Q: The target is a NifU N-terminal domain protein, of the kind involved in iron-sulfur cluster assembly, from candidate-phyla bacteria.

Target sequence: MRYSPTLIDHFLNPRNAGLMREPDGVGEDEYAGCGDLARFFLRVREGRAIEVRFQTYGCGPTIAAASVASEIMAGRAVEDLAHVKAEAIERALDGLPDDRKHAADVVAGALRAAARHCLSRRGRDV

Starting nanobody, numbered sequentially along its chain: QVQLQESGGGLVQAGGSLRLSCAASGSLSGSYVVGWYRQAPGKEREFVATIDSKDFIIYADSVKGRFTISRDNAKNTVYLQMNSLKPEDTAVYYCAVRLFGLGSTRRYDDYWGQGTQVTVSS

Predicted structure:
């Protein structure tokens, strides 16, 4: 099975992994079939996610997907994160093997959850 | 805490084989990645092969088809079988483990062995 250079790079050198103290949004998602889990933390200023961090529990492709997602979503409007699709994440990895497609789904789901959590708390930022 | 001990290095002629071992002295549980890396004199350390806790395996292009990574959970040991060795494979080979966890305040816990020398003569 062949993996893209982008996937390998993000697997070997994950970006933005780790906890965030007092995040503005937190969300997670889990893939029922294998139990892979991603959790995202957002720091938000003026409606934008100025920092996106993550934790994962699962296989290497899920680590890579979370890493690339943290890069492409940083600086984006929280509303954009609330609608992120798995296809965008898979495209950013230059593809995923057929048996690893769940990695993009889990990561997109976790990001949407974090964004929705942040939006539900909007009054807190006042 | 994990401590790693590499073994199996040595001098071998081109075309020969070696098997490297990486024995872990601590518990490897949960989500982890074990990898082999190598560093030749005057060069930066480079990735060779990895295997994760769910058998996701990646090889560097330069070793694909010649090297095989495997794991023996009963012995808490990861192996690198190196076949068809070439002089350019000469390097110090390092075993490394990256542990993943939810709830940790750290990003990752990386543990490295001391390295084992592999020398391939022409």
């Amino acid at each position: 099975m062949r993996y893209s250079p982008t996937l390998i790079d993000h697997f070997l050198n994950p970006r933005n992994a780790g906890l965030m103290r007092e995040p503005d949004g937190v969300g997670e998602d889990e893939y029922a079939g294998c139990g892979d889990l991603a959790r995202f933390f957002l720091r938000v200023r003026e409606g934008r996610a100025i920092e996106v961090r993550f934790q994962t529990y699962g296989c290497g492709p899920t680590i890579a997907a979370a890493s690339v997602a943290s890069e492409i979503m940083a600086g984006r409007a929280v509303e954009d994160l609330a609608h992120v699709k798995a296809e965008a994440i898979e495209r950013a990895l230059d593809g995923l093997p057929d048996d690893r497609k769940h990695a993009a789904d889990v990561v997109a789901g976790a990001l949407r959850a974090a964004a929705r959590h942040c939006l539900s708390r909007r009054g807190r930022d006042v | 805490q994990v401590q790693l001990q590499e073994s199996g290095g040595g001098l071998v002629q081109a075309g020969g084989s070696l098997r490297l071992s990486c024995a872990a002295s601590g518990s490897l549980s949960g989500s982890y990645v074990v990898g082999w890396y190598r560093q030749a004199p005057g060069k930066e350390r480079e990735f060779v092969a990895t295997i994760d806790s769910k058998d996701f395996i990646i090889y560097a292009d330069s070793v694909k088809g010649r090297f095989t990574i495997s794991r023996d959970n009963a012995k808490n040991t990861v192996y690198l079988q190196m076949n068809s060795l070439k002089p350019e494979d000469t390097a110090v080979y390092y075993c490394a483990v990256r542990l993943f966890g939810l709830g940790s305040t750290r990003r990752y816990d990386d543990y490295w062995g001391q390295g084992t020398q592999v020398t391939v003569s022409s």

How does this design sit?

A: All the structures and binding effects here come from computation, not measurement. In CDR2, binder F56 nestles among target Y3, F11, G60 and P61, while binder K54 forms a salt bridge with target D36. Binder V33, F47 and I58 cover the helical patch of target I8, F11 and L12. CDR3 reaches target P14, L19, Y57 and I63. This is the first template, meaning the best design so far, on which each candidate is built.

Q: Which is predicted to bind more tightly, R98->Y or the template?

A: The template. In CDR3, arginine hydrogen-bonds to the backbone of target L12, whereas tyrosine finds no stable partner. Binder L102 also leaves target Y57, so the disturbance appears to spread along the loop.

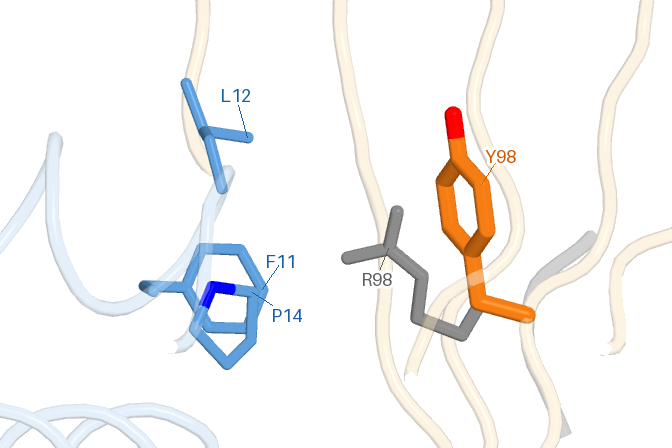
R98->Y near target F11, L12 and P14, with the old side chain gray, the new one orange and target residues blue. Each close-up shows one of several predicted models, with close polar atoms joined by dashes; some don't hold up in repeat predictions, and the text doesn't count them.

Q: Is G30->I + F56->Y + I57->K a predicted improvement?

A: No, a large step backward, with no reliable placement on the target. Binder G30 in CDR1 and I57 in CDR2 only graze the surface, while F56 fills a largely nonpolar site. An added hydroxyl may fit poorly there, but any of these substitutions could be responsible.

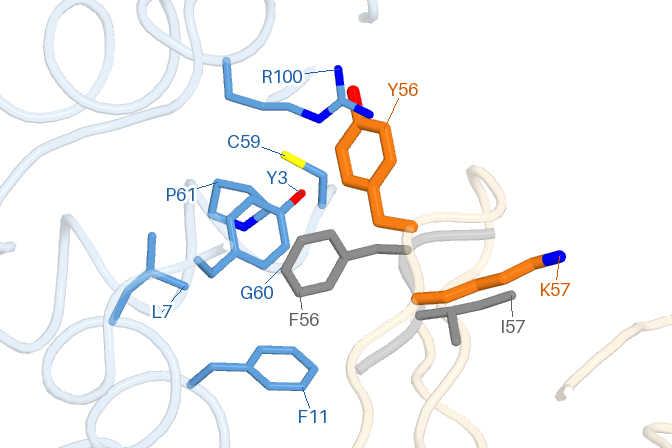
F56->Y + I57->K with target Y3, F11, G60 and P61.

Q: Which way does predicted affinity move with T105->K?

A: It stays about level. This CDR3 threonine rests against target L19, and lysine only brushes it, suggesting that the contact contributes little.

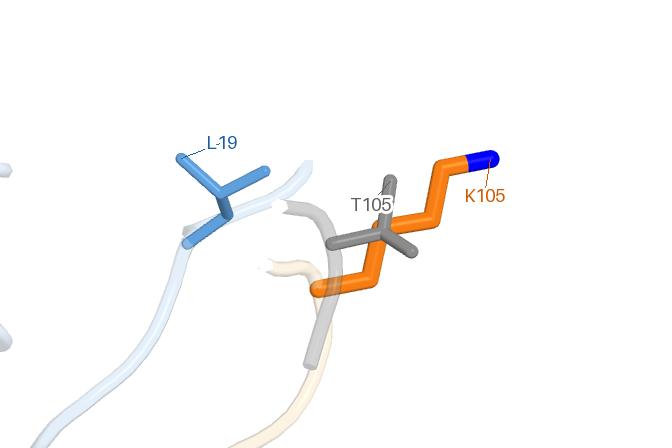
T105->K beside target L19.

Q: What does T105->E do to binding?

A: It leaves predicted binding essentially unchanged. Glutamate also skims target L19, and the binder's G101 backbone gains a hydrogen bond to target Q55. Either charge seems tolerated, and the template keeps threonine.

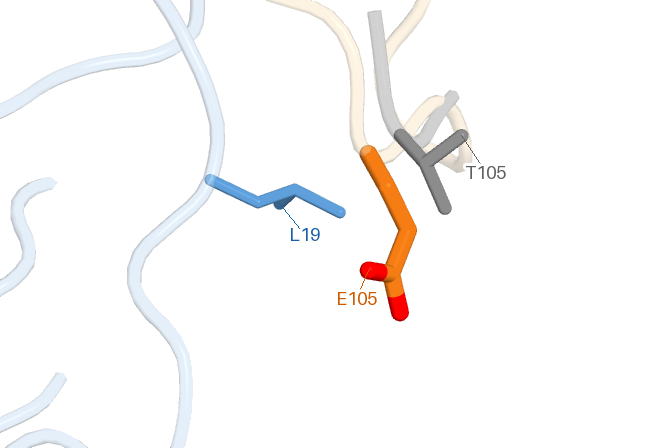
T105->E beside target L19.

Q: Compare T50->S + R98->T + L102->Q with the template: which is expected to bind better?

A: The template, by far. In it, binder T50 in CDR2 grazes target F11 and L12, binder R98 bonds to target L12, and binder L102 leans on target Y57. Shortening the arginine and making the leucine polar may undermine CDR3, but the candidate has no trustworthy pose to show which change matters.

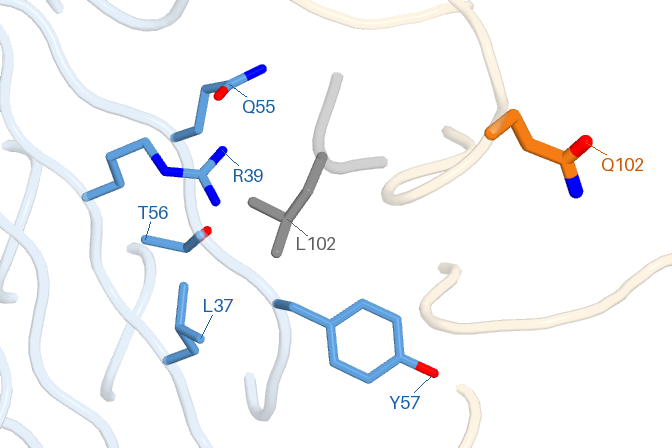
L102->Q laid onto the earlier design's pose, near target Q55, T56 and Y57.

Q: Is G101->P predicted to improve on the template?

A: Yes, and it becomes the new template. Either residue only brushes target Q55, but proline restricts the backbone and may steady CDR3. Binder S104 gains a backbone-to-backbone hydrogen bond with target L19, and the binder's T105 backbone bonds to target R53, although binder L102 leaves target Y57.

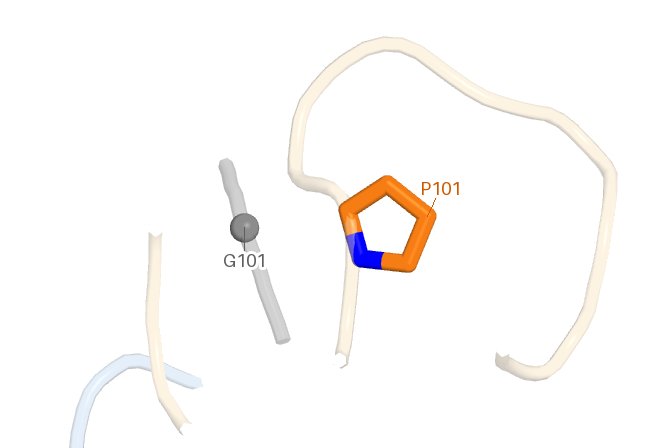
G101->P, with no target residue close enough to draw.

Q: Where does affinity go with K54->S + R98->M + P101->G?

A: Sharply downward in the prediction. Serine trades lysine's contacts with target C34, D36 and C59 for a hydrogen bond to target R100. Methionine loses the bond to target L12 and finds no lasting replacement. Glycine's backbone bonds to target Q55, but the new bonds from binder S104 and T105 disappear. The cost cannot be assigned to one substitution.

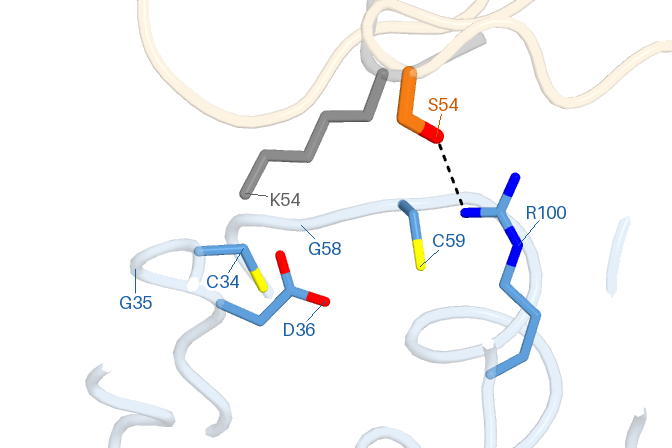
K54->S with target C34, D36, C59 and R100.

Q: Explain what D109->Y does to binding.

A: It greatly enhances predicted binding and is carried forward. Neither residue at this CDR3 position holds onto the target, so direct contacts do not explain the gain. The pose shifts, however: the binder's S31 backbone bonds to target Y57, binder P101 settles against that tyrosine, and binder L102 replaces binder F100 against target P14. Binder K54 and R98 lose their bonds to the backbones of target C34 and L12. Exchanging a charge for a ring may reshape the loop.

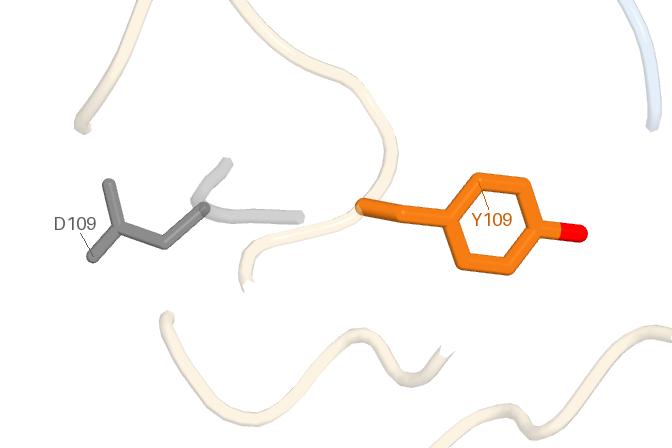
D109->Y, with the old binder laid onto the new pose and no target residue close enough to draw.

Q: On this template, does K54->S + R98->M + P101->G bind more or less tightly?

A: More tightly, by prediction, so this candidate becomes the template. Serine gives up the salt bridge to target D36 but adds a hydrogen bond to target R100 alongside the existing backbone one. Methionine now lies against target I63, a nonpolar partner that arginine only grazes, while glycine loosens the contact with target Y57. The same substitutions hurt without binder Y109, so their value probably depends on the shifted pose.

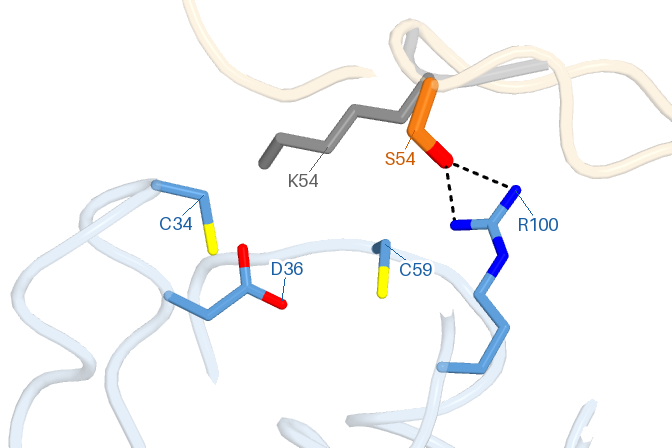
K54->S near target C34, D36, C59 and R100.

Q: Is S29->T an expected improvement?

A: No, roughly equal, and serine stays. Both CDR1 residues make only glancing contact with target Y57, so the extra methyl group apparently has little to do.

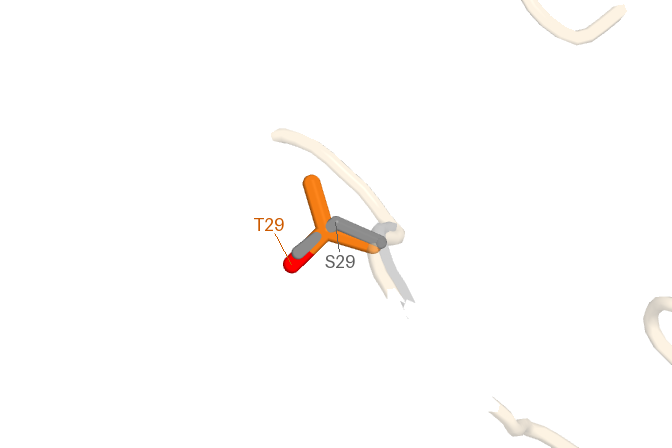
S29->T, with no target residue close enough to draw.

Q: Which direction does modelled affinity take with Y108->D?

A: Steeply downward. This CDR3 tyrosine lies against target F11 and P14 and hydrogen-bonds to the F11 backbone. Aspartate, short and charged, hardly reaches target L12 and P14 and seems ill suited to that nonpolar patch. Binder M98 and L102 also lose contacts, and new ones from binder F100 evidently do not compensate.

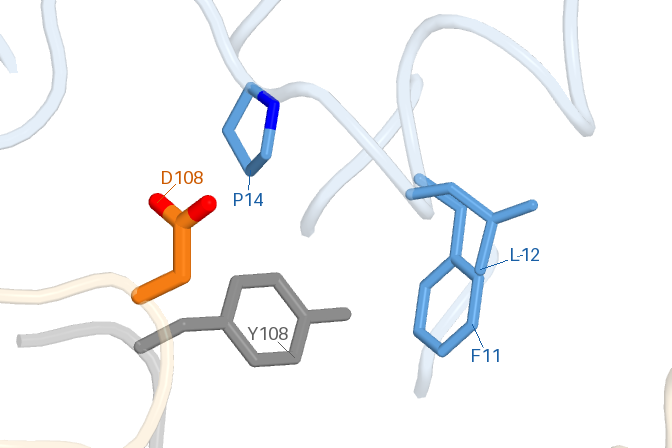
Y108->D with target F11, L12 and P14.

Q: What is the effect of S54->K + M98->R + S104->L?

A: It impairs predicted binding. Lysine regains the salt bridge to target D36, arginine exchanges contact with target I63 for a bond to the target's G58 backbone, and leucine in CDR3 swaps a hydrogen bond to target Q55 for contact with target Y57. These plausible interactions do not clearly explain the decline.

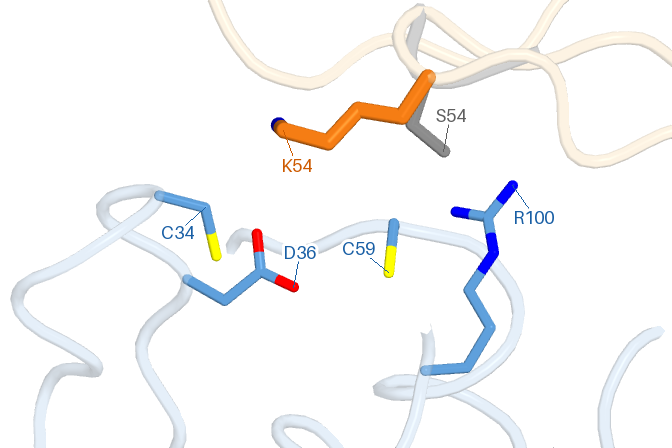
S54->K with target C34, D36, C59 and R100.

Q: Between F56->I and the template, which has the stronger computed binding?

A: The template, by a wide margin. Its phenylalanine fits among target Y3, L7, F11, G60 and P61, and with isoleucine no dependable pose emerges. Being hydrophobic is apparently not enough here: the site seems to need the broad, flat ring.

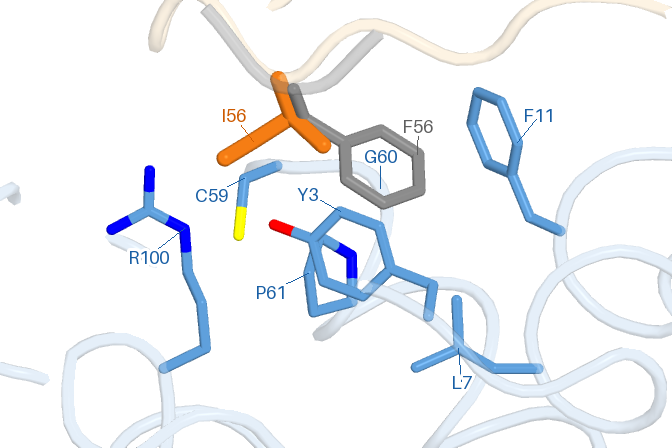
F56->I among target Y3, L7, F11, G60 and P61.

Q: Is D110->Y predicted to be an improvement?

A: No, a major setback. The CDR3 aspartate has no stable target partner, whereas tyrosine meets target L12 and bonds to its backbone. But the pose shifts: among other changes, binder S31 trades its bond to target Y57 for one to G58, and binder T50 moves from target F11 to L12. The new contact may come at the expense of the overall fit.

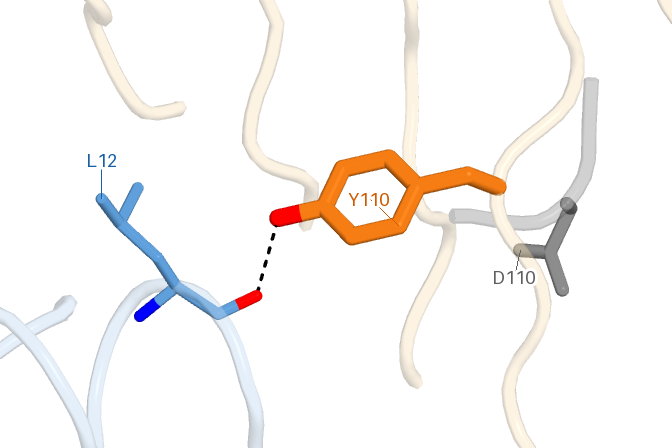
D110->Y near target L12, with the old binder laid onto the new pose.

Q: How does predicted affinity move with G30->S + V33->A + S104->L?

A: Far downward. In CDR1, serine loses a light touch on target Y57, and the smaller alanine scarcely reaches target F11. Leucine forfeits the hydrogen bond to target Q55, and binder S31 and M98 lose contacts too. Poorer coverage of target F11 may contribute, though no substitution is isolated.

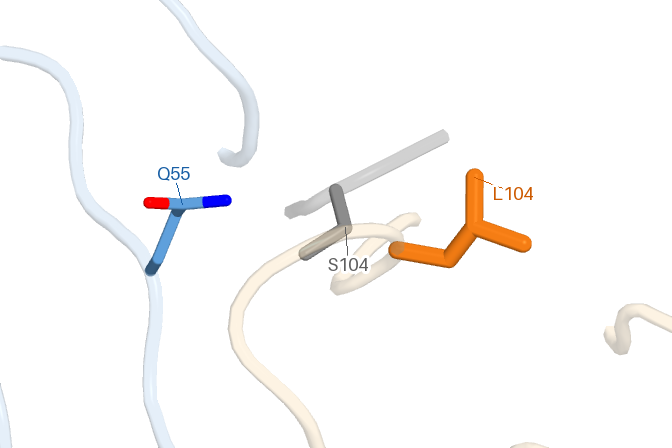
S104->L beside target Q55.

Q: Which design comes out best overall?

A: The one carrying K54->S + R98->M + D109->Y, with position 101 back to glycine. It is predicted to bind far better than the start, and its modelled interface is confident.

Final sequence: QVQLQESGGGLVQAGGSLRLSCAASGSLSGSYVVGWYRQAPGKEREFVATIDSSDFIIYADSVKGRFTISRDNAKNTVYLQMNSLKPEDTAVYYCAVMLFGLGSTRRYYDYWGQGTQVTVSS

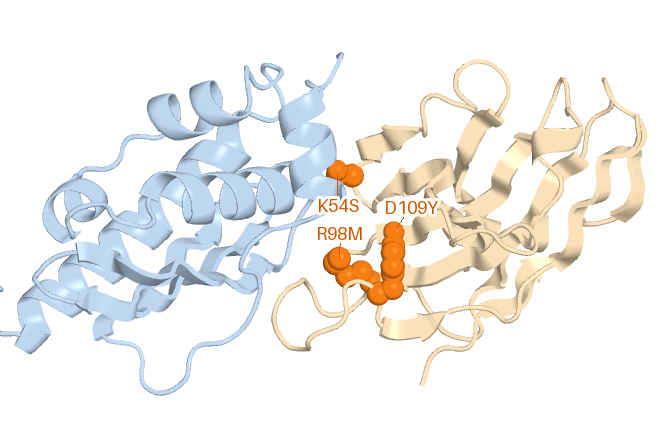
The final complex, with the target pale blue, the binder pale orange and side chains that differ from the start as orange spheres.

Q: What does this target want from a binder?

A: The predictions favor nonpolar coverage around target F11, carried by the binder's aromatic F56 and Y108, with V33, F47, T50 and I58 alongside. Binder M98 and L102 extend that coverage to target I63 and P14. Small polar binder residues supply hydrogen bonds: S31, through its backbone, to target Y57, D52 to target G60, S54 to target R100 and S104 to target Q55.

They also favor tyrosine at binder position 109, apparently for its effect on the pose, and favor S54, M98 and G101 as a group only once it is present. Binder positions 29 and 105 tolerate the substitutions tried. The changes to avoid are replacing the rings at binder 56 and 108 with smaller side chains, and putting tyrosine at 110, where a new contact accompanies much weaker predicted binding.